Student: The target is a helix-turn-helix transcriptional regulator from Weissella confusa: MGLRELRKARRLTQRQVADRLGIPQNTLSRYESGKRNAVDFAHVYKLSKFYNVAPGEINPKYSDLEGK

The starting design is a 79-residue minibinder: SIDPDAVVAEIVSRARARGVNVISARREGDKYVFIVSKNGKPPKTYTITVKELVSSFIDLGEEFLENMVEDLDILALQN

Here is the predicted structure of the unmutated complex.
Amino acid sequence: MGLRELRKARRLTQRQVADRLGIPQNTLSRYESGKRNAVDFAHVYKLSKFYNVAPGEINPKYSDLEGK
Amino acid sequence: SIDPDAVVAEIVSRARARGVNVISARREGDKYVFIVSKNGKPPKTYTITVKELVSSFIDLGEEFLENMVEDLDILALQN
């Protein structure tokens, strides 16, 4: 399930998530559309905790962290 | 150069086409303030600075318009 789908399932605006996490909205937009291939580590952590999903689901570089 | 009023007008037009009741979309100083409602939910307020509106449209173009319209729709449906 992608980042856009995770956000929409929670009925949150892109603005609300961006503001809550301190991620620039255009950066979040690029993560959600796939135009930016790698979510930065600091953002992976924030998004993983916010959506309660494994870091590897957000960026495969961190898939060996087993959802911690 | 970018005309921010024209960008806002296009966002309002698209939001209305999706069934969002755009009660107002007004420039208030250095910000635009949208008041929206849908499906009998209480009205909600969305605010964006003129600077962010223009820079986001320059950066993302159509994707920014789509993001704004989606946000207004989601916001209008929140409790």

Tutor: The structures and binding effects we discuss may be plausible, but all are computed, not measured.

Student: The first mutant puts Y46Q, L60H and N67W into the binder. Originally, Y46 hydrogen-bonds to and rests against target R15, L60 lies against target N26 and R30, and N67 hydrogen-bonds to target Q14 and S29. Would it bind any differently from the start?

Tutor: Yes, far more weakly, by prediction. It has no reliable placement on the target. Tryptophan may be too bulky for the polar site at 67, but any of the three could be responsible. The starting design remains the current lead.

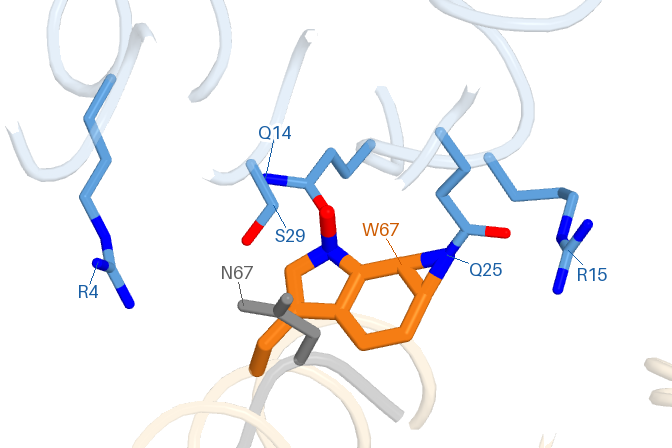
N67W is shown with the old side chain gray, the new one orange, and target R4, Q14, R15, Q25 and S29 blue. Here and below, any dashes link polar atoms that lie close in one sampled model; a bond that most other predictions lack is treated as absent in the text.

Student: Next come L60M, E63S and D71N. Besides L60's packing, these involve E63's bonds to target S29, S33 and K35, and D71's hydrogen bonds to the backbone of target Q14 and R15. Should they raise or lower predicted binding?

Tutor: Lower it greatly, and the binding geometry becomes uncertain. Removing two acids may be costly against such a positively charged surface.

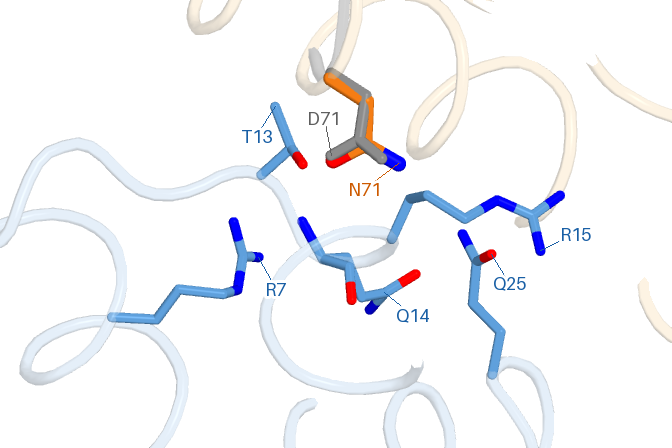
D71N is overlaid on the earlier pose near target T13, Q14 and R15.

Student: Do N67R and I74V leave binding unchanged? N67 bonds to target Q14 and S29, while I74 nestles against target R11, L12 and T13.

Tutor: No, predicted binding falls steeply, with no trustworthy contacts to read. Arginine may be repelled by the basic surface, and valine may fill less space than the site needs.

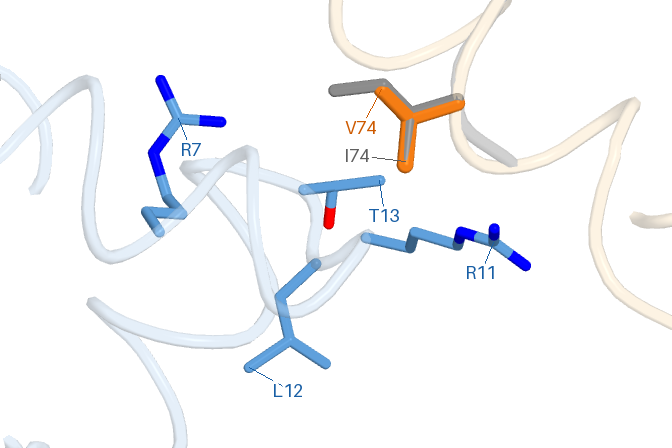
I74V is overlaid on the earlier pose near target R11, L12 and T13.

Student: D59 hydrogen-bonds to target N26 and forms a salt bridge with target R30, as E63 does with target K35. Is D59K with E63Y beneficial, detrimental or neutral?

Tutor: Detrimental, in the prediction. How it would dock is unclear, but reversing one charge and erasing another plausibly sacrifices both salt bridges.

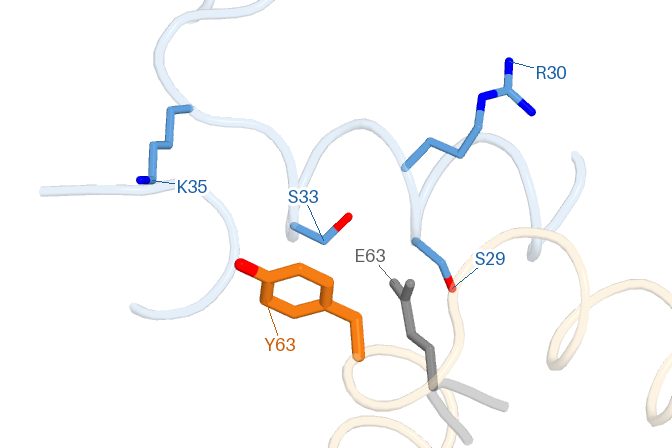
E63Y appears with target S29, R30, S33 and K35.

Student: Could S56W and L75F boost affinity? S56, in the binder's second helix, only grazes target N26, and L75, in the third, just brushes target T13 and Q16.

Tutor: Yes, they are predicted to boost it, and this mutant becomes the current lead. W56 lies against target Q25 and N26, while F75 stays marginal. Binder E63 gains a salt bridge to target R4 and loses its bond to target S29. The broad indole probably covers surface that serine cannot reach, though the two substitutions are not tested separately.

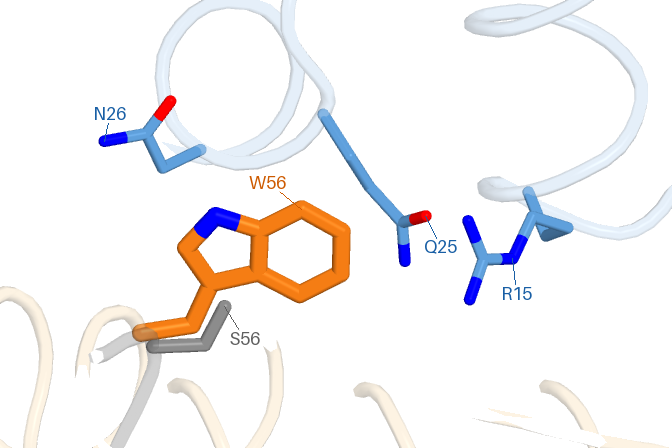
S56W appears with target R15, Q25 and N26.

Student: Is binding enhanced by L60M and N67D? In the current lead, L60 touches target N26 and R30, and N67 hydrogen-bonds to target R4, Q14 and S29.

Tutor: No, it is predicted to diminish. D67 keeps its partners and makes a salt bridge with target R4, but M60 retains only target R30, and binder D59 loses its bond to target N26. The losses around N26 may outweigh the new charge pair.

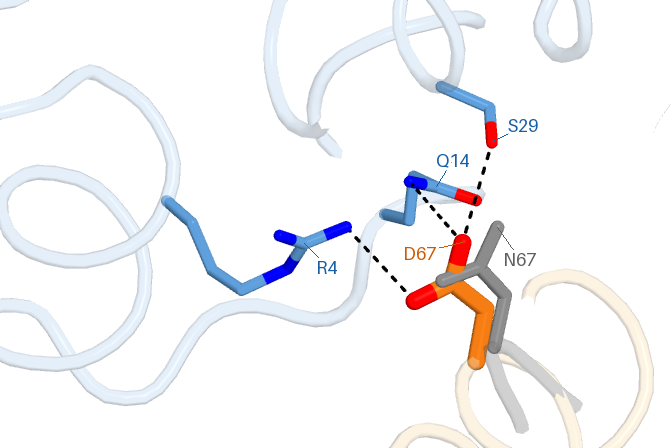
N67D appears with target R4, Q14 and S29.

Student: E52 pairs with target R15, E63 with target R4 and S33, and Q78 with target Q16 and the R11 backbone. Would E52Y, E63A and Q78R change binding?

Tutor: Yes, it is expected to be much weaker, and no dependable complex emerges. Trading away two acids while adding arginine probably erodes the charge match.

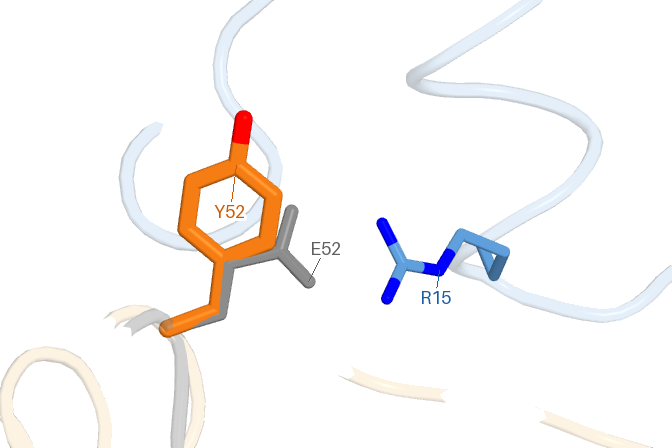
E52Y is overlaid on the earlier pose beside target R15.

Student: Would E52D, L60N and E63P raise or lower binding? They alter the salt bridges to target R15 and R4 and the packing against target N26 and R30.

Tutor: Lower it sharply, the prediction suggests, leaving the interface unresolved. Proline could disturb the binder's third helix, aspartate shortens the reach, and asparagine gives up nonpolar surface.

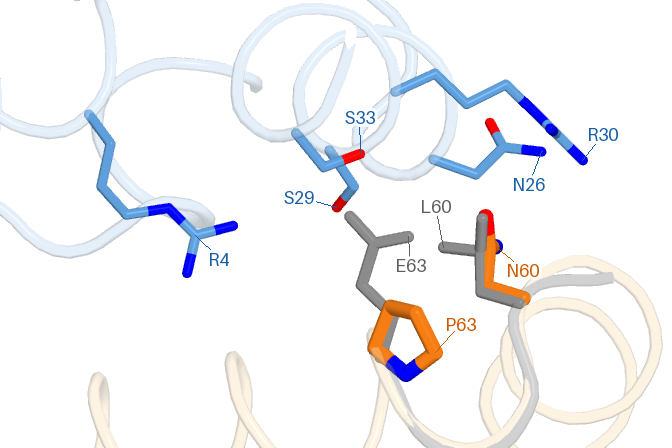
L60N and E63P are overlaid on the earlier pose near target R4, N26, R30 and S33.

Student: Do D59E, N67L and Q78I leave binding as it is? D59 engages target N26 and R30, N67 target R4, Q14 and S29, and Q78 target R11 and Q16.

Tutor: No, computed binding drops a long way, without a settled arrangement. Leucine and isoleucine side chains cannot replace the amides' hydrogen bonds, which may be the trouble.

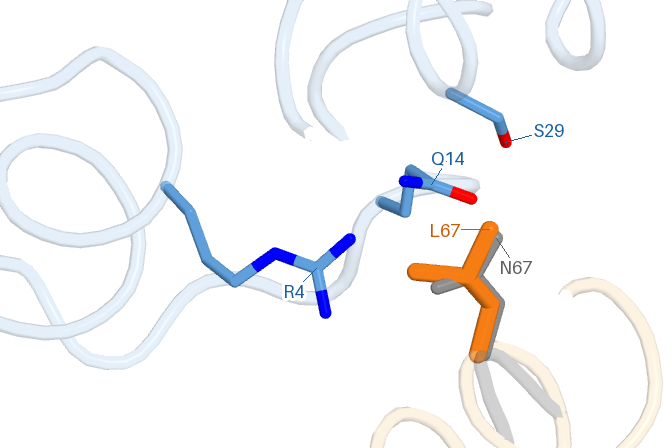
N67L is overlaid on the earlier pose near target R4, Q14 and S29.

Student: How would you label Q78E alone: beneficial, detrimental or neutral? This glutamine, near the binder's end, hydrogen-bonds to target Q16 and the R11 backbone.

Tutor: Strongly detrimental, as modelled. E78 keeps target Q16 but loses the backbone bond, and binder Y46 stops packing against target R15. Glutamine can donate a hydrogen bond to a backbone carbonyl and glutamate cannot, which may be why an extra acid hurts even on a basic target.

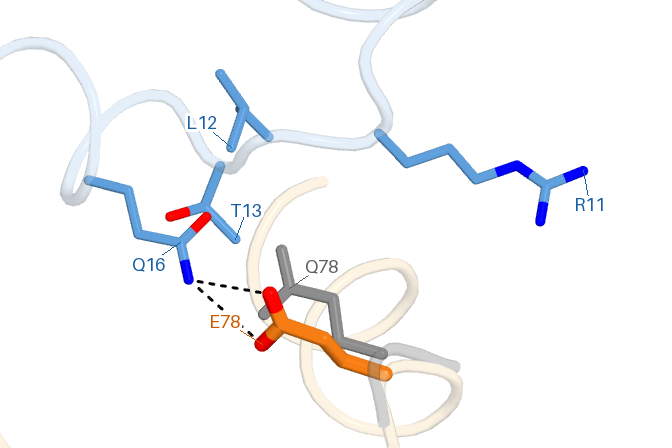
Q78E appears with target R11, L12, T13 and Q16.

Student: Could D5E, A17K and N39D strengthen binding? D5 and A17 sit in the binder's first helix and N39 in a loop, none in lasting contact with the target.

Tutor: Yes, stronger binding is predicted, and all three join the current lead. The new residues make no consistent target contact either, so the contacts do not explain the gain.

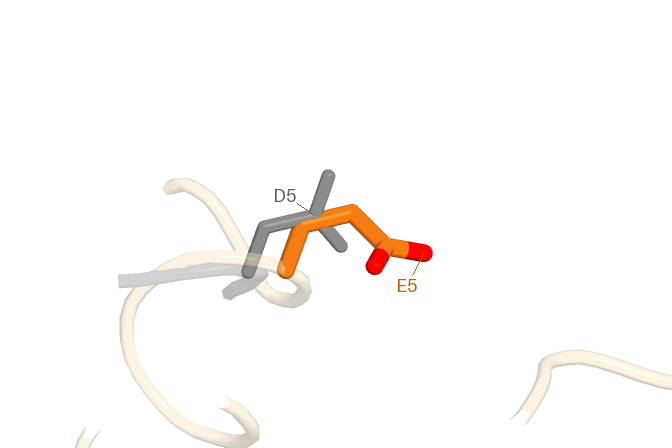
D5E is shown with no target residue close enough to draw.

Student: Is binding enhanced by L60T, E70D and I74Q? L60 rests against target N26 and R30, E70 forms salt bridges with target R7 and K8, and I74 covers target R11 through T13.

Tutor: No, it is expected to be greatly diminished, with no convincing fit. Two nonpolar packing residues turn polar and an acid shortens, and each could contribute.

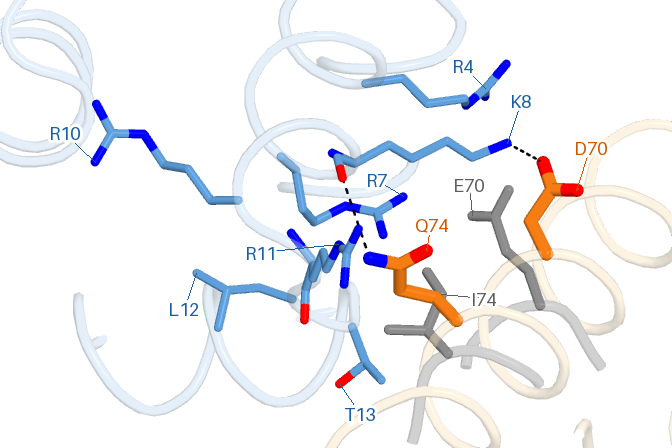
I74Q and E70D appear with target R7, K8, R11, L12 and T13.

Student: In the current lead, Y46 leans on target R15, E63 hydrogen-bonds to target S33, and E70 pairs with target R7 and K8. Would a mutant with Y46A, E63N and E70D bind differently?

Tutor: Yes, far more weakly in the prediction. A46 loses touch with the target, N63 merely rests against target S33, and D70 pairs with target R4 and K8. Binder D71 gains a salt bridge to target R7 but loses its bond to the R15 backbone, and binder D59 loses hydrogen bonds to target N26 and R30. New salt bridges apparently cannot repay those losses.

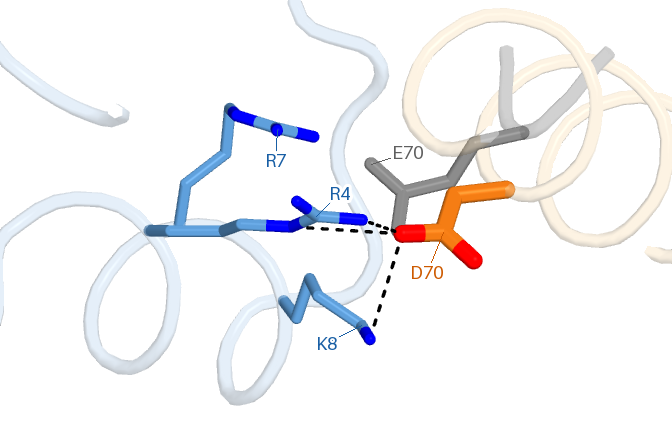
E70D appears with target R4, R7 and K8.

Student: Should E63Y and N67L raise or lower binding? They replace the residues that hydrogen-bond to target S33, Q14 and S29.

Tutor: A large drop is predicted, and the binder's position is uncertain. Every mutant altering N67 has fared worse, suggesting that its small amide suits this site, although it never changes alone.

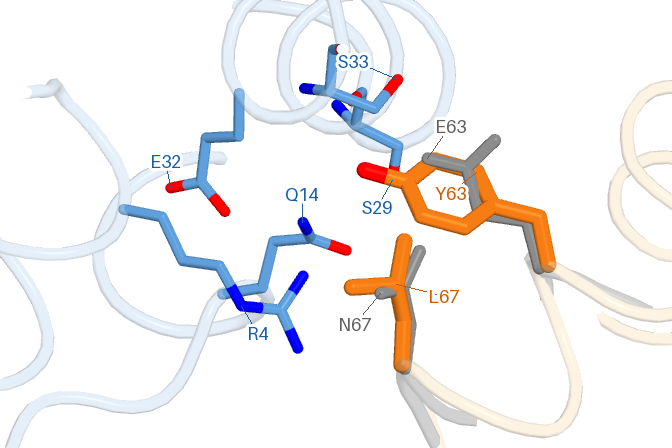
N67L and E63Y are overlaid on the earlier pose near target R4, Q14, S29 and S33.

Student: Does E10D leave binding unchanged? E10, in the binder's first helix, has no regular partner on the target.

Tutor: No, predicted binding goes up, making this the current lead. D10 has no regular partner either, so the reason is not visible in the contacts.

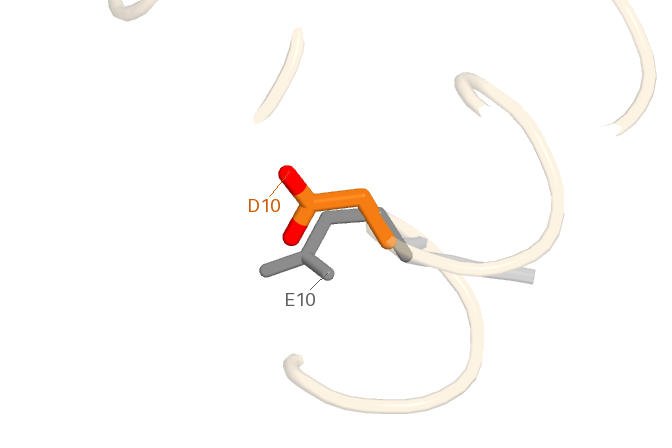
E10D is shown with no target residue near enough to include.

Student: D71 lies against target T13 and Q14 and hydrogen-bonds to the backbone of target Q14 and R15. Is D71Q beneficial, detrimental or neutral?

Tutor: Highly detrimental, by prediction, with no credible docking. A short carboxylate is well suited to accepting bonds from neighboring backbone NH groups, and longer, neutral glutamine probably cannot match it.

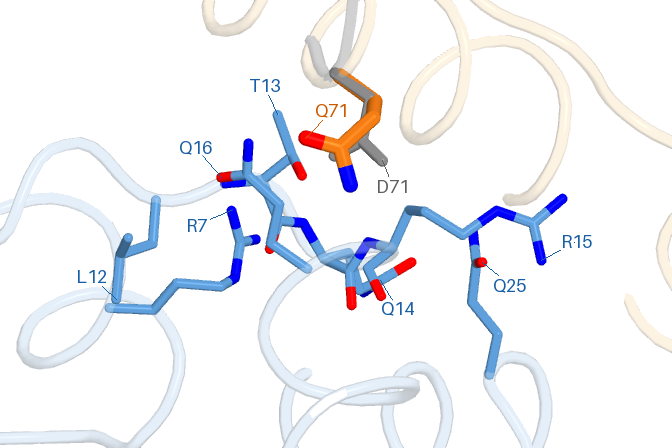
D71Q is overlaid on the earlier pose near target T13, Q14 and R15.

Student: Could T47E and W56T boost binding? T47, in the binder's third strand, makes a backbone hydrogen bond with target R15, and W56 now spans target R15, Q25 and N26.

Tutor: No, they are expected to reduce it heavily. E47 keeps the backbone bond, and binder E63 picks up target S29 and K35, but T56 makes no sustained contact. Losing the indole's packing is the likelier cause, though T47E may contribute.

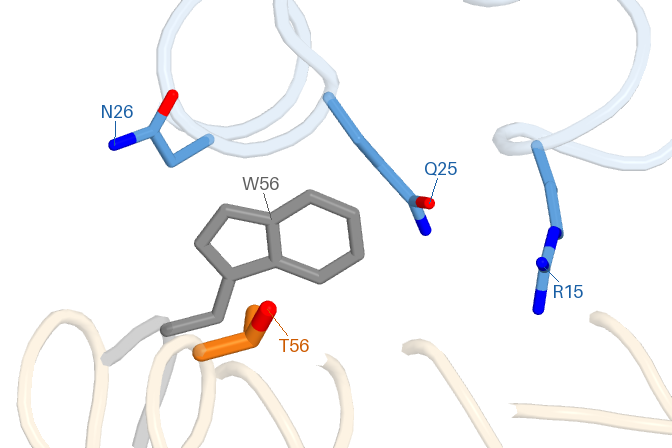
W56T appears with target R15, Q25 and N26.

Student: Is binding enhanced by D71F, which puts a ring where aspartate bonds to the backbone of target Q14 and R15?

Tutor: No, modelled binding is severely diminished, and no clear complex results. Phenylalanine cannot make those bonds. Together with D71Q, this suggests that the site needs aspartate's compact shape, its charge, or both.

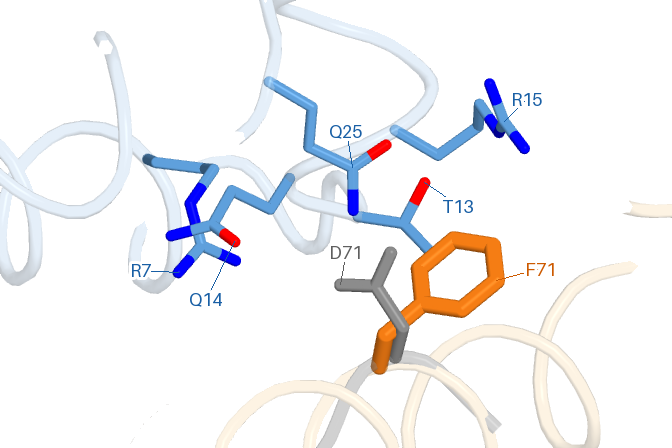
D71F is overlaid on the earlier pose near target T13, Q14 and R15.

Student: Would Y46F, L60E and E63M alter binding? Y46 touches target R15, L60 meets target N26 and R30, and E63 forms a salt bridge with target R4.

Tutor: Yes, it is predicted to be far weaker. F46 still rests against target R15, but E60 shifts to bond with target S29, and M63 only skims target S33. Although binder E70 gains a salt bridge to target R4, this probably fails to offset the losses at 60 and 63.

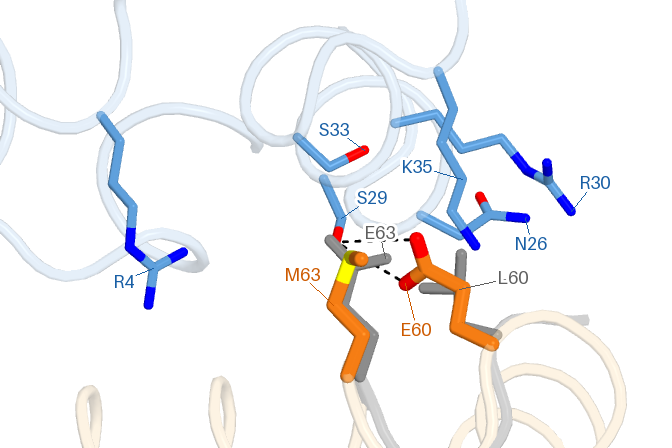
L60E and E63M appear with target R4, N26, S29, R30 and S33.

Student: Which design comes out best overall?

Tutor: The one carrying D5E, E10D, A17K, N39D, S56W and L75F. It is predicted to bind far better than the start, with a confidently modelled interface: SIDPEAVVADIVSRARKRGVNVISARREGDKYVFIVSKDGKPPKTYTITVKELVSWFIDLGEEFLENMVEDLDIFALQN

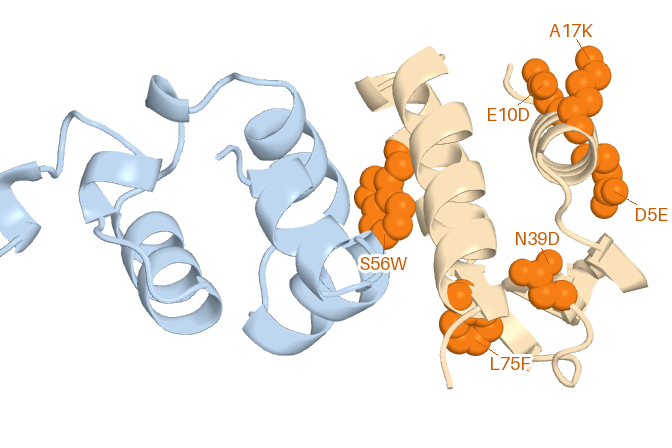
The whole final complex shows the target in pale blue and the binder in pale orange, with side chains that differ from the start as orange spheres.

Student: So what does this target want from a binder?

Tutor: The predictions favor precise hydrogen bonding to the target's backbone: aspartate at binder position 71 for target Q14 and R15, and glutamine at 78 for target R11. Single substitutions support both.

The other interface preferences are inferred from combined substitutions. For packing, the predictions favor a large aromatic at 56 over target R15, Q25 and N26, leucine at 60 against target N26 and R30, isoleucine at 74 on the target's R11 to T13 loop, and a ring at 46 beside target R15. For polar contacts, they favor asparagine at 67 for target Q14 and S29, and acids at 52, 59, 63 and 70, facing target R15, R30, R4 and the R7/K8 pair, respectively. Changes outside the interface can also help, for reasons the contacts leave open.

They argue against removing or reversing those acids, shrinking the packing residues or making them polar, and adding negative charge at the cost of an existing hydrogen bond.